# Reading a nanobody interface on a DUF1569 protein

The surface this nanobody covers is built from helices and loops, with a cluster of histidines and several oily leucine and phenylalanine side chains. It belongs to a DUF1569 domain-containing protein from Acidobacteriota, and the sequence here may be just one domain of it. Every structure and binding outcome below is computed, and none is measured.

Target: MKSLFNPADRESLSHRLAALEPDAQRQWGKMDPAQMLKHCSIALGDLLGDRSVKQAFLGKLITPLIRGQIFGEKPFRRNSPTDPIYVVSDLQDFEAERTRLATLIDRVVQRGAAKTEGRVHPFFGRLSGDQWGRLIYKHFDHHLRQFGV

Starting nanobody: DVQLVESGGGLVQPGGSLRLSCAYSGSTYGIGEVDWYRQAPGKERELVAGIARIAGLKADSTNYADSVKGRFTISRDSAKNTVYLQMNSLKPEDTAVYYCNAIRLLDIDFYRYWGQGTQVTVSS

Backbone model:
Amino acid sequence: MKSLFNPADRESLSHRLAALEPDAQRQWGKMDPAQMLKHCSIALGDLLGDRSVKQAFLGKLITPLIRGQIFGEKPFRRNSPTDPIYVVSDLQDFEAERTRLATLIDRVVQRGAAKTEGRVHPFFGRLSGDQWGRLIYKHFDHHLRQFGV
Amino acid sequence: DVQLVESGGGLVQPGGSLRLSCAYSGSTYGIGEVDWYRQAPGKERELVAGIARIAGLKADSTNYADSVKGRFTISRDSAKNTVYLQMNSLKPEDTAVYYCNAIRLLDIDFYRYWGQGTQVTVSS
């Protein structure tokens, strides 16, 4: 079972993140690489923040039905959504976003599963430290595969 | 991007009524939930009411804070991309800035958008 809190899995994600090119061809969706990196950084920044987070109502309705898919071993399935494009696309923005995401990953790992225990995900609700590690890994894996890495 | 514009706030006496509107525009595909939050001075932002629809289902689901149950009603006009909050039997405790919030589901990601807020003041 893959998790951000497993050192080998974290190292694998770090190598894949380092391999990402600013002009990588997306396999699905409408984000460019820099937009994807910023998106992932926002999610980690919310987890690292001290603010109380309440679960979205739609998340309360859906999460019990998809719990096995969210926290299971299988990667997230590809979807083909029609998205707006978040325009952040010059090379300087990409390197800054990659560095920022790597820093946030290190901070989450340094806290560890114990200090993430019981924090509320804005959609999936209260998660254990183990569930956080699995969800974060699967989320990054999904978006890295979105760009062929 | 999604833009949210709240309207309908104002000054009202205790026992009065107001109807707030939240119009959402831009990239509205995937919006599955629209909520009203409020923030009184010196307090944290709190959920007031929410309305959600799961793709492929026909009925909306609604949720209310206990403090507003029976007094407030949330509703949605999908043709106008607008969510309403009908606020009846208003009390001084309802005085706050009211914010609209939308949840957008794209792929496996969840995006949250906030409006700028509209002031509601309940004063005798």

Residues are numbered sequentially along each chain, without an antibody numbering scheme. Each round changes the best design so far and is compared with it.

## Round 1: G32S+I108T+Y113F

In the binder, Gly32 grazes the target's Leu58, Ile108 rests against the target's Phe76, His139 and His142, and Tyr113 has no stable contact. Is the G32S+I108T+Y113F variant predicted to be the better binder?

Prediction: No, worse. No reliable pose emerges, and the starting design stays. Threonine may be too polar to sit beside those rings, but the three changes cannot be separated.

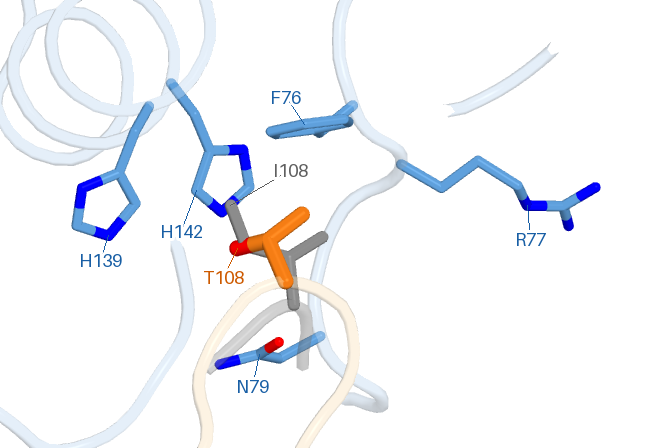
I108T near the target's Phe76, His139 and His142, with the old side chain gray, the new one orange and target residues blue. Each close-up shows one of several predicted models, with close polar atoms joined by dashes; the text counts only contacts that most of the models share.

## Round 2: I54V+L106V+I108V

The binder's Ile54 meets the target's Leu61, its Leu106 meets Asp83, and its Ile108 meets Phe76, His139 and His142. What is trimming all three to valine likely to do to binding?

Prediction: Likely enhance it, and all three changes carry forward. Val54 keeps Leu61, Val106 shifts to the target's Tyr86, and Val108 holds Phe76 and His142. Smaller hydrophobic groups may fit more comfortably, though no single change can claim the gain.

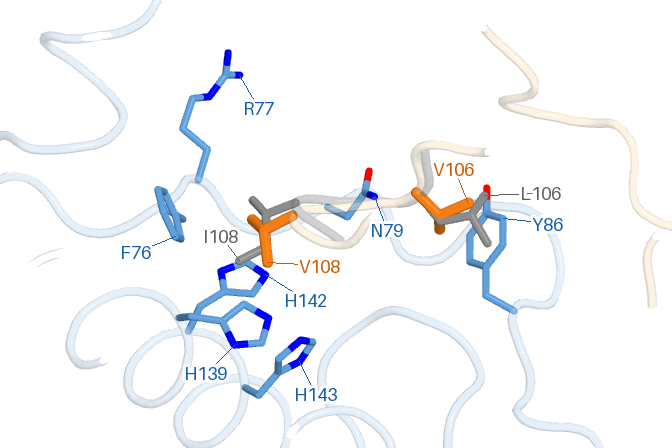
I108V and L106V with the target's Phe76, Tyr86, His139 and His142.

## Round 3: Y29S

The binder's Tyr29, in CDR1, makes no lasting contact with the target. Is the target expected to be bound less tightly after Y29S?

Prediction: No, more tightly, so Ser29 stays. Serine makes no lasting contact either, and the binder's Glu33 stops touching the target's Ala56. The contacts do not explain this gain.

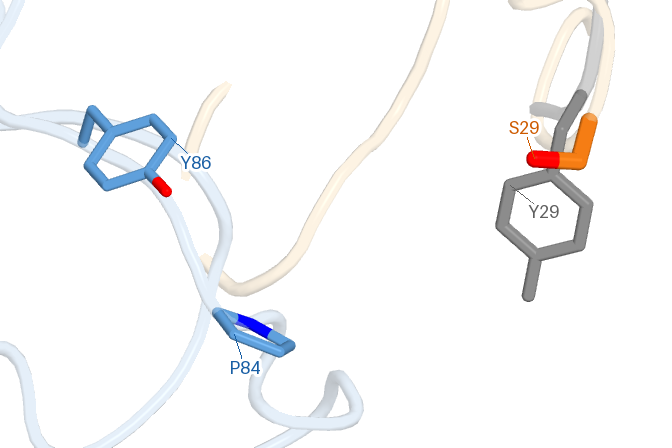
Y29S with the target's Pro84 and Tyr86.

## Round 4: I103L

The binder's Ile103, in CDR3, leans on the target's Ala56. Is the I103L variant predicted to bind better?

Prediction: Yes, better, and it becomes the best design so far. Leu103 reaches the target's Leu58 and Phe123, while the binder's Phe110 trades the target's Pro122 for Phe124. Leucine branches farther from the backbone than isoleucine, which probably puts its bulk within reach of larger hydrophobic partners.

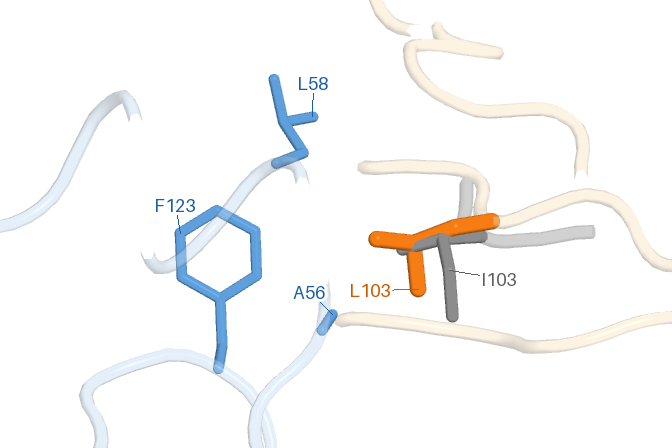
I103L with the target's Ala56, Leu58 and Phe123.

## Round 5: F110E

The binder's Phe110 nestles against the target's His121, Phe123 and Phe124. What is F110E likely to do to binding?

Prediction: Likely diminish it, so Phe110 stays. Glutamate retains only Phe123. A new salt bridge between the binder's Arg104 and the target's Asp83 apparently cannot make up for putting a charge where a ring sat among rings.

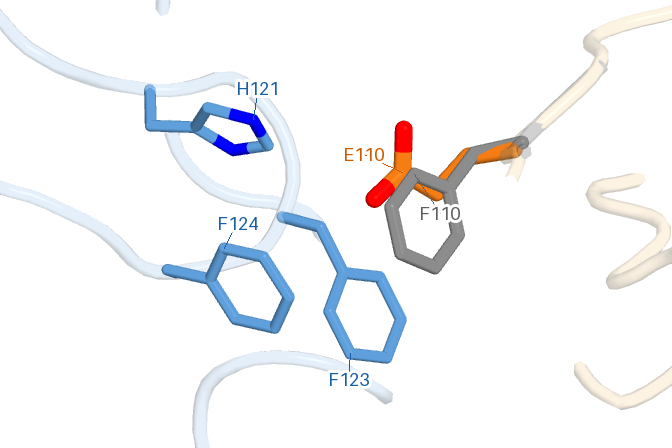
F110E with the target's His121, Phe123 and Phe124.

## Round 6: V108D+F110L

The binder's Val108 now touches the target's Phe76, His139, His142 and His143, while its Phe110 sits against His121, Phe123 and Phe124. Is the target expected to be bound less tightly after V108D+F110L?

Prediction: Yes, far less tightly. The variant has no dependable pose and is dropped. Burying aspartate means stripping water from a charge, a plausible cost, though losing the ring at 110 may also matter.

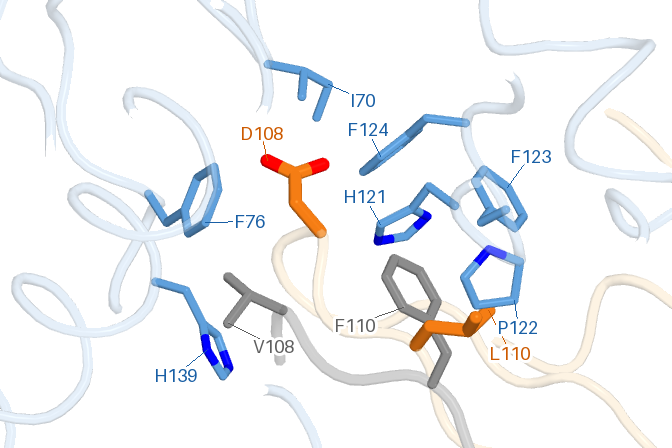
V108D and F110L with the target's Phe76, His121, Phe123, Phe124 and His139.

## Round 7: G50I

The binder's Gly50, in CDR2, only brushes the target's Phe57. Is the G50I variant predicted to be the better binder?

Prediction: No, comparable, and glycine stays. Isoleucine does settle against Phe57. The binder already covers that ring with Glu33, Ala52, Ser61 and Asn63, so further contact may add little.

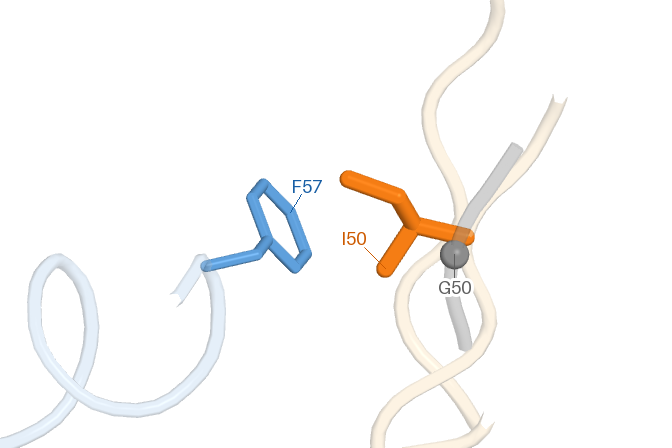
G50I beside the target's Phe57.

## Round 8: V106P+D107A+Y111R

In the binder, Val106 by now has no stable contact, Asp107 hydrogen-bonds to the target's Trp28 and His142, and Tyr111 lies against the target's His39. What is V106P+D107A+Y111R likely to do to binding?

Prediction: Likely diminish it greatly. With no convincing pose, the variant is set aside. Alanine cannot make aspartate's side-chain hydrogen bonds, proline restricts the loop and arginine adds a charge. Any of these could contribute.

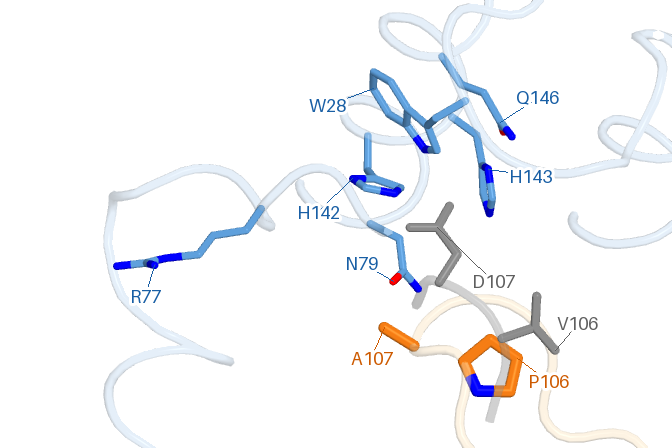
D107A and V106P, laid onto the earlier design's pose, with the target's Trp28, Asn79 and His142.

## Round 9: V108S

The binder's Val108 is tucked against the target's Phe76, His139, His142 and His143. Is the target expected to be bound less tightly after V108S?

Prediction: Yes, far less tightly, so valine stays. Serine keeps Phe76 but loses the histidines. This lone change suggests the spot needs nonpolar bulk, which also fits the poorer variants containing threonine or aspartate here.

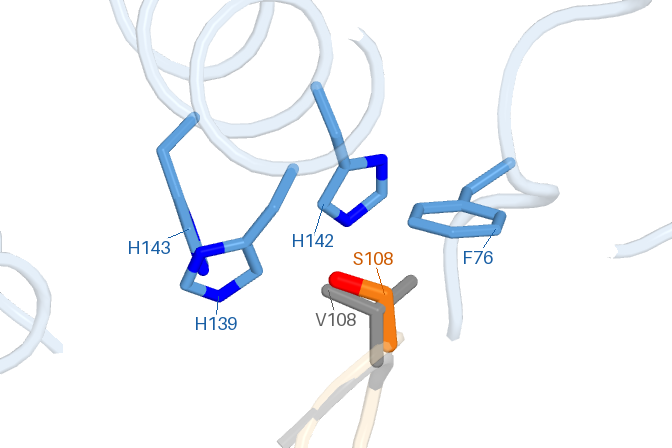
V108S with the target's Phe76, His139, His142 and His143.

## Round 10: G32V+F110I+Y111M

The binder's Gly32 skims the target's Leu58, its Phe110 contacts His121, Phe123 and Phe124, and its Tyr111 contacts His39. Is the G32V+F110I+Y111M variant predicted to bind better?

Prediction: No, far worse, and nothing carries forward. Val32 meets Leu58 and Met111 keeps His39, but Ile110 loses His121. The binder's Glu33 and Leu103 slip from Leu58 toward the target's Ala56, and its Val54 leaves Leu61. Valine may crowd its neighbors, or the missing rings may be the problem.

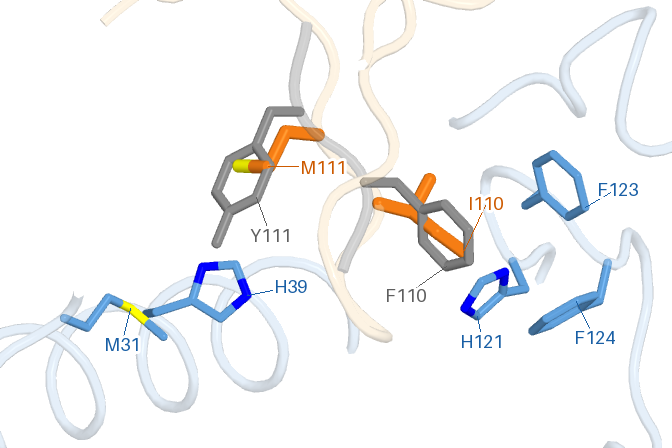
F110I and Y111M with the target's His39, His121, Phe123 and Phe124.

## Round 11: A55P+R112F

The binder's Ala55 has no persistent contact, and its Arg112 just reaches the target's Ala56. What is A55P+R112F likely to do to binding?

Prediction: Likely enhance it, and both changes are kept. Phe112 rests on the target's Ala56 and Pro122. Pro55 grazes the target's Ile62, while the binder's Val54 loses touch with it. A ring plausibly suits the nonpolar patch better than arginine, and proline may steady CDR2, but neither is tested alone.

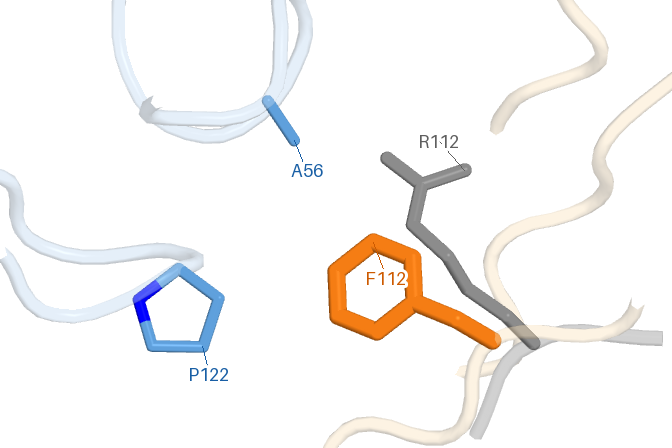
R112F with the target's Ala56 and Pro122.

## Round 12: D107E

The binder's Asp107 hydrogen-bonds to the target's Trp28 and His142, lies against His142, and now also has a backbone hydrogen bond with the target's Asn79. Is the target expected to be bound less tightly after D107E?

Prediction: Yes, less tightly, so aspartate stays. Glutamate keeps the bonds to Trp28 and His142 and touches the target's Ser80, but loses the Asn79 bond and the close fit against His142. The charge is unchanged, so the extra length is the likely cause.

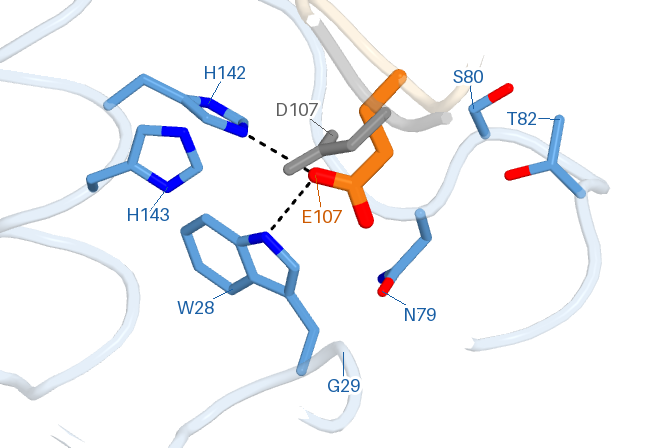
D107E with the target's Trp28, Asn79, Ser80 and His142.

## Round 13: D107E+D109S+F112M

The binder's Asp107 bonds to the target's Trp28, Asn79 and His142. Its Asp109 hydrogen-bonds to His39, His139 and His143, and its Phe112 covers Ala56 and Pro122. Is the D107E+D109S+F112M variant predicted to be the better binder?

Prediction: No, far worse. It finds no trustworthy pose and is discarded. D107E alone costs less, so the other changes probably add damage. Serine seems ill-equipped to replace a carboxylate shared among several histidines, though F112M may contribute.

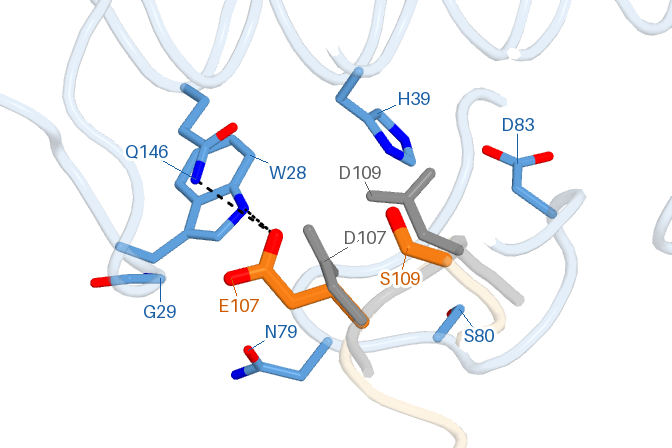
D107E and D109S with the target's Trp28, His39 and Asn79.

## Round 14: E33L+R53H

The binder's Glu33 lies against the target's Phe57 and Leu58 and hydrogen-bonds to their backbone. Its Arg53 makes only glancing contact with Leu58. What is E33L+R53H likely to do to binding?

Prediction: Likely diminish it sharply. No reliable pose appears, and both changes are dropped. Even an oily stretch has a polar backbone, which a leucine side chain cannot hydrogen-bond to. That is a plausible cause, though R53H is not ruled out.

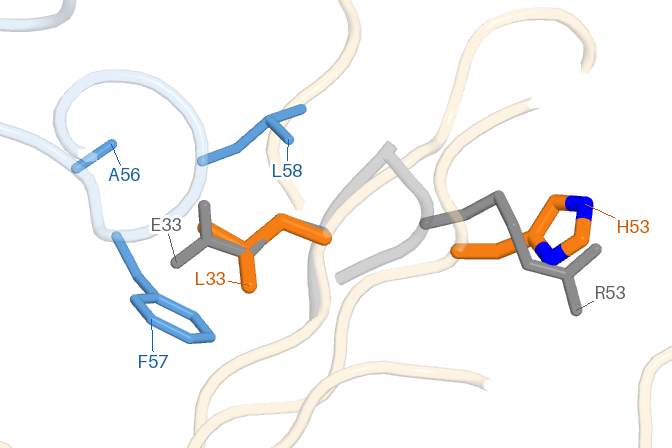
E33L and R53H, laid onto the earlier design's pose, with the target's Ala56, Phe57 and Leu58.

## Round 15: A52I+V54W+D109Y

The binder's Ala52 fits against the target's Phe57 and Leu58, its Val54 touches Leu61, and its Asp109 bonds to His39, His139 and His143. Is the target expected to be bound less tightly after A52I+V54W+D109Y?

Prediction: Yes, far less tightly. The variant lacks a credible pose and is not kept. All three side chains grow, and tyrosine removes the charge facing the histidines, so crowding and lost hydrogen bonds are both candidates.

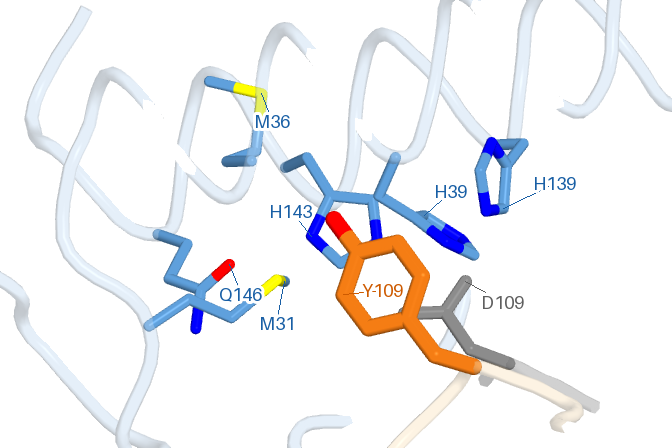
D109Y, laid onto the earlier design's pose, with the target's His39, His139 and His143.

## Round 16: R53V+L103I

The binder's Arg53 brushes the target's Leu58, and its Leu103 contacts both Leu58 and Phe123. Is the R53V+L103I variant predicted to bind better?

Prediction: No, worse, so neither change is kept. Val53 still only brushes Leu58. Ile103 retreats to the target's Ala56, which the binder's Phe112 no longer touches. This mirrors round 4 and points to position 103, although R53V may play a part.

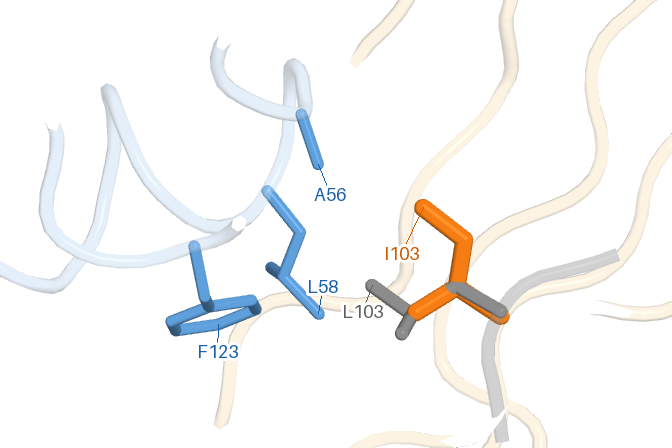
L103I with the target's Ala56, Leu58 and Phe123.

## Round 17: D107F

The binder's Asp107 is held by hydrogen bonds with the target's Trp28, His142 and Asn79. What is D107F likely to do to binding?

Prediction: Likely diminish it greatly, so aspartate stays. The ring lies along the target's Arg77, Arg78 and Asn79, the hydrogen bonds vanish, and the binder's Val108 loses His142. Set beside the milder setback with glutamate, this suggests that the carboxylate matters most and its reach fine-tunes the fit.

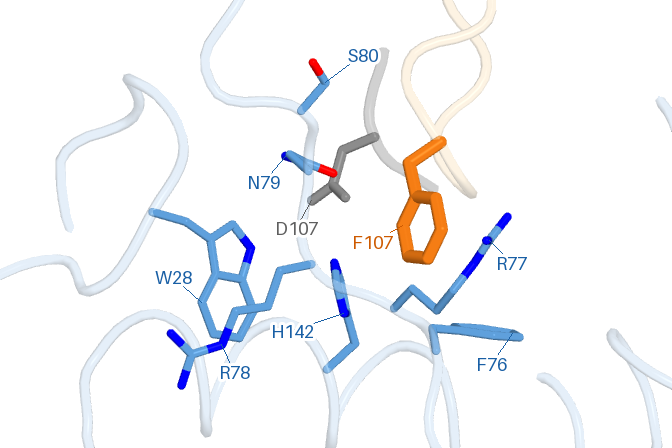
D107F with the target's Trp28, Arg77, Arg78, Asn79 and His142.

## Round 18: G50R+L103D

The binder's Gly50 sits at the edge of the target's Phe57, and its Leu103 rests on Leu58 and Phe123. Is the target expected to be bound less tightly after G50R+L103D?

Prediction: Yes, far less tightly. No dependable pose is found, and the variant is dropped. Both changes bring charge to hydrophobic surface, a likely penalty that cannot be assigned to either alone.

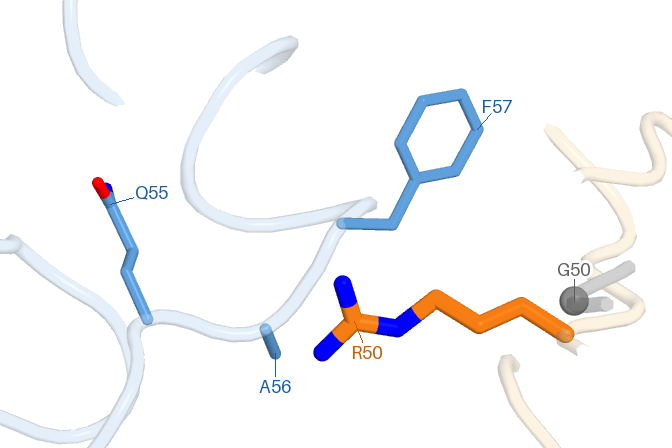
G50R with the target's Gln55, Ala56 and Phe57.

## What this target wants

The best design overall comes from round 11 and carries Y29S+I54V+A55P+I103L+L106V+I108V+R112F. It is predicted to bind far better than the starting nanobody, with a confidently modelled interface.

Final nanobody: DVQLVESGGGLVQPGGSLRLSCAYSGSTSGIGEVDWYRQAPGKERELVAGIARVPGLKADSTNYADSVKGRFTISRDSAKNTVYLQMNSLKPEDTAVYYCNALRLVDVDFYFYWGQGTQVTVSS

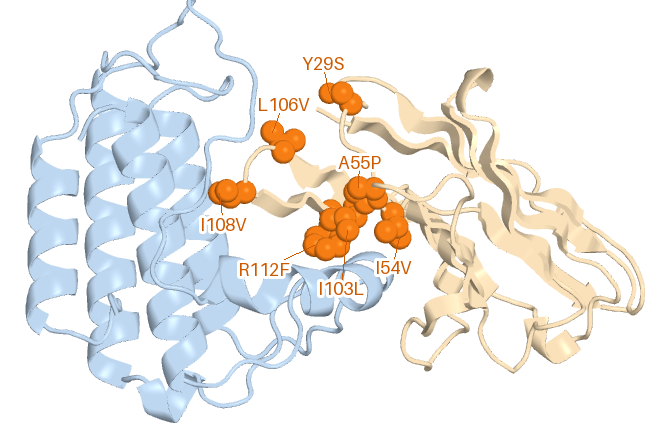
The final complex, with the target pale blue, the binder pale orange and side chains that differ from the start as orange spheres.

The predictions favor a CDR3 that alternates acidic and hydrophobic side chains at its center. The binder's Asp107 bonds to the target's Trp28 and His142, its Val108 fits against Phe76 and His142, its Asp109 engages His39, His139 and His143, and its Phe110 sits against His121, Phe123 and Phe124. Single changes support the choices at 107, 108 and 110, while the case for Asp109 rests on contacts and combined changes.

Around that center, the predictions favor nonpolar cover. The binder's Leu103 and Leu105 meet the target's Leu58 and Phe123, its Tyr111 meets His39, and its Phe112 meets Ala56 and Pro122. Its Ala52 and Val54 cover the target's Phe57, Leu58 and Leu61, helped at Phe57 by framework residues Ser61 and Asn63. The binder's Glu33 supplies hydrogen bonds to the backbone of that stretch.

The predictions argue against lengthening or removing the acid at binder position 107, making 108 polar or putting an acid at 110. Less directly, they discourage replacing Glu33 or Asp109, adding charge at 50 or 103, and enlarging 52 and 54.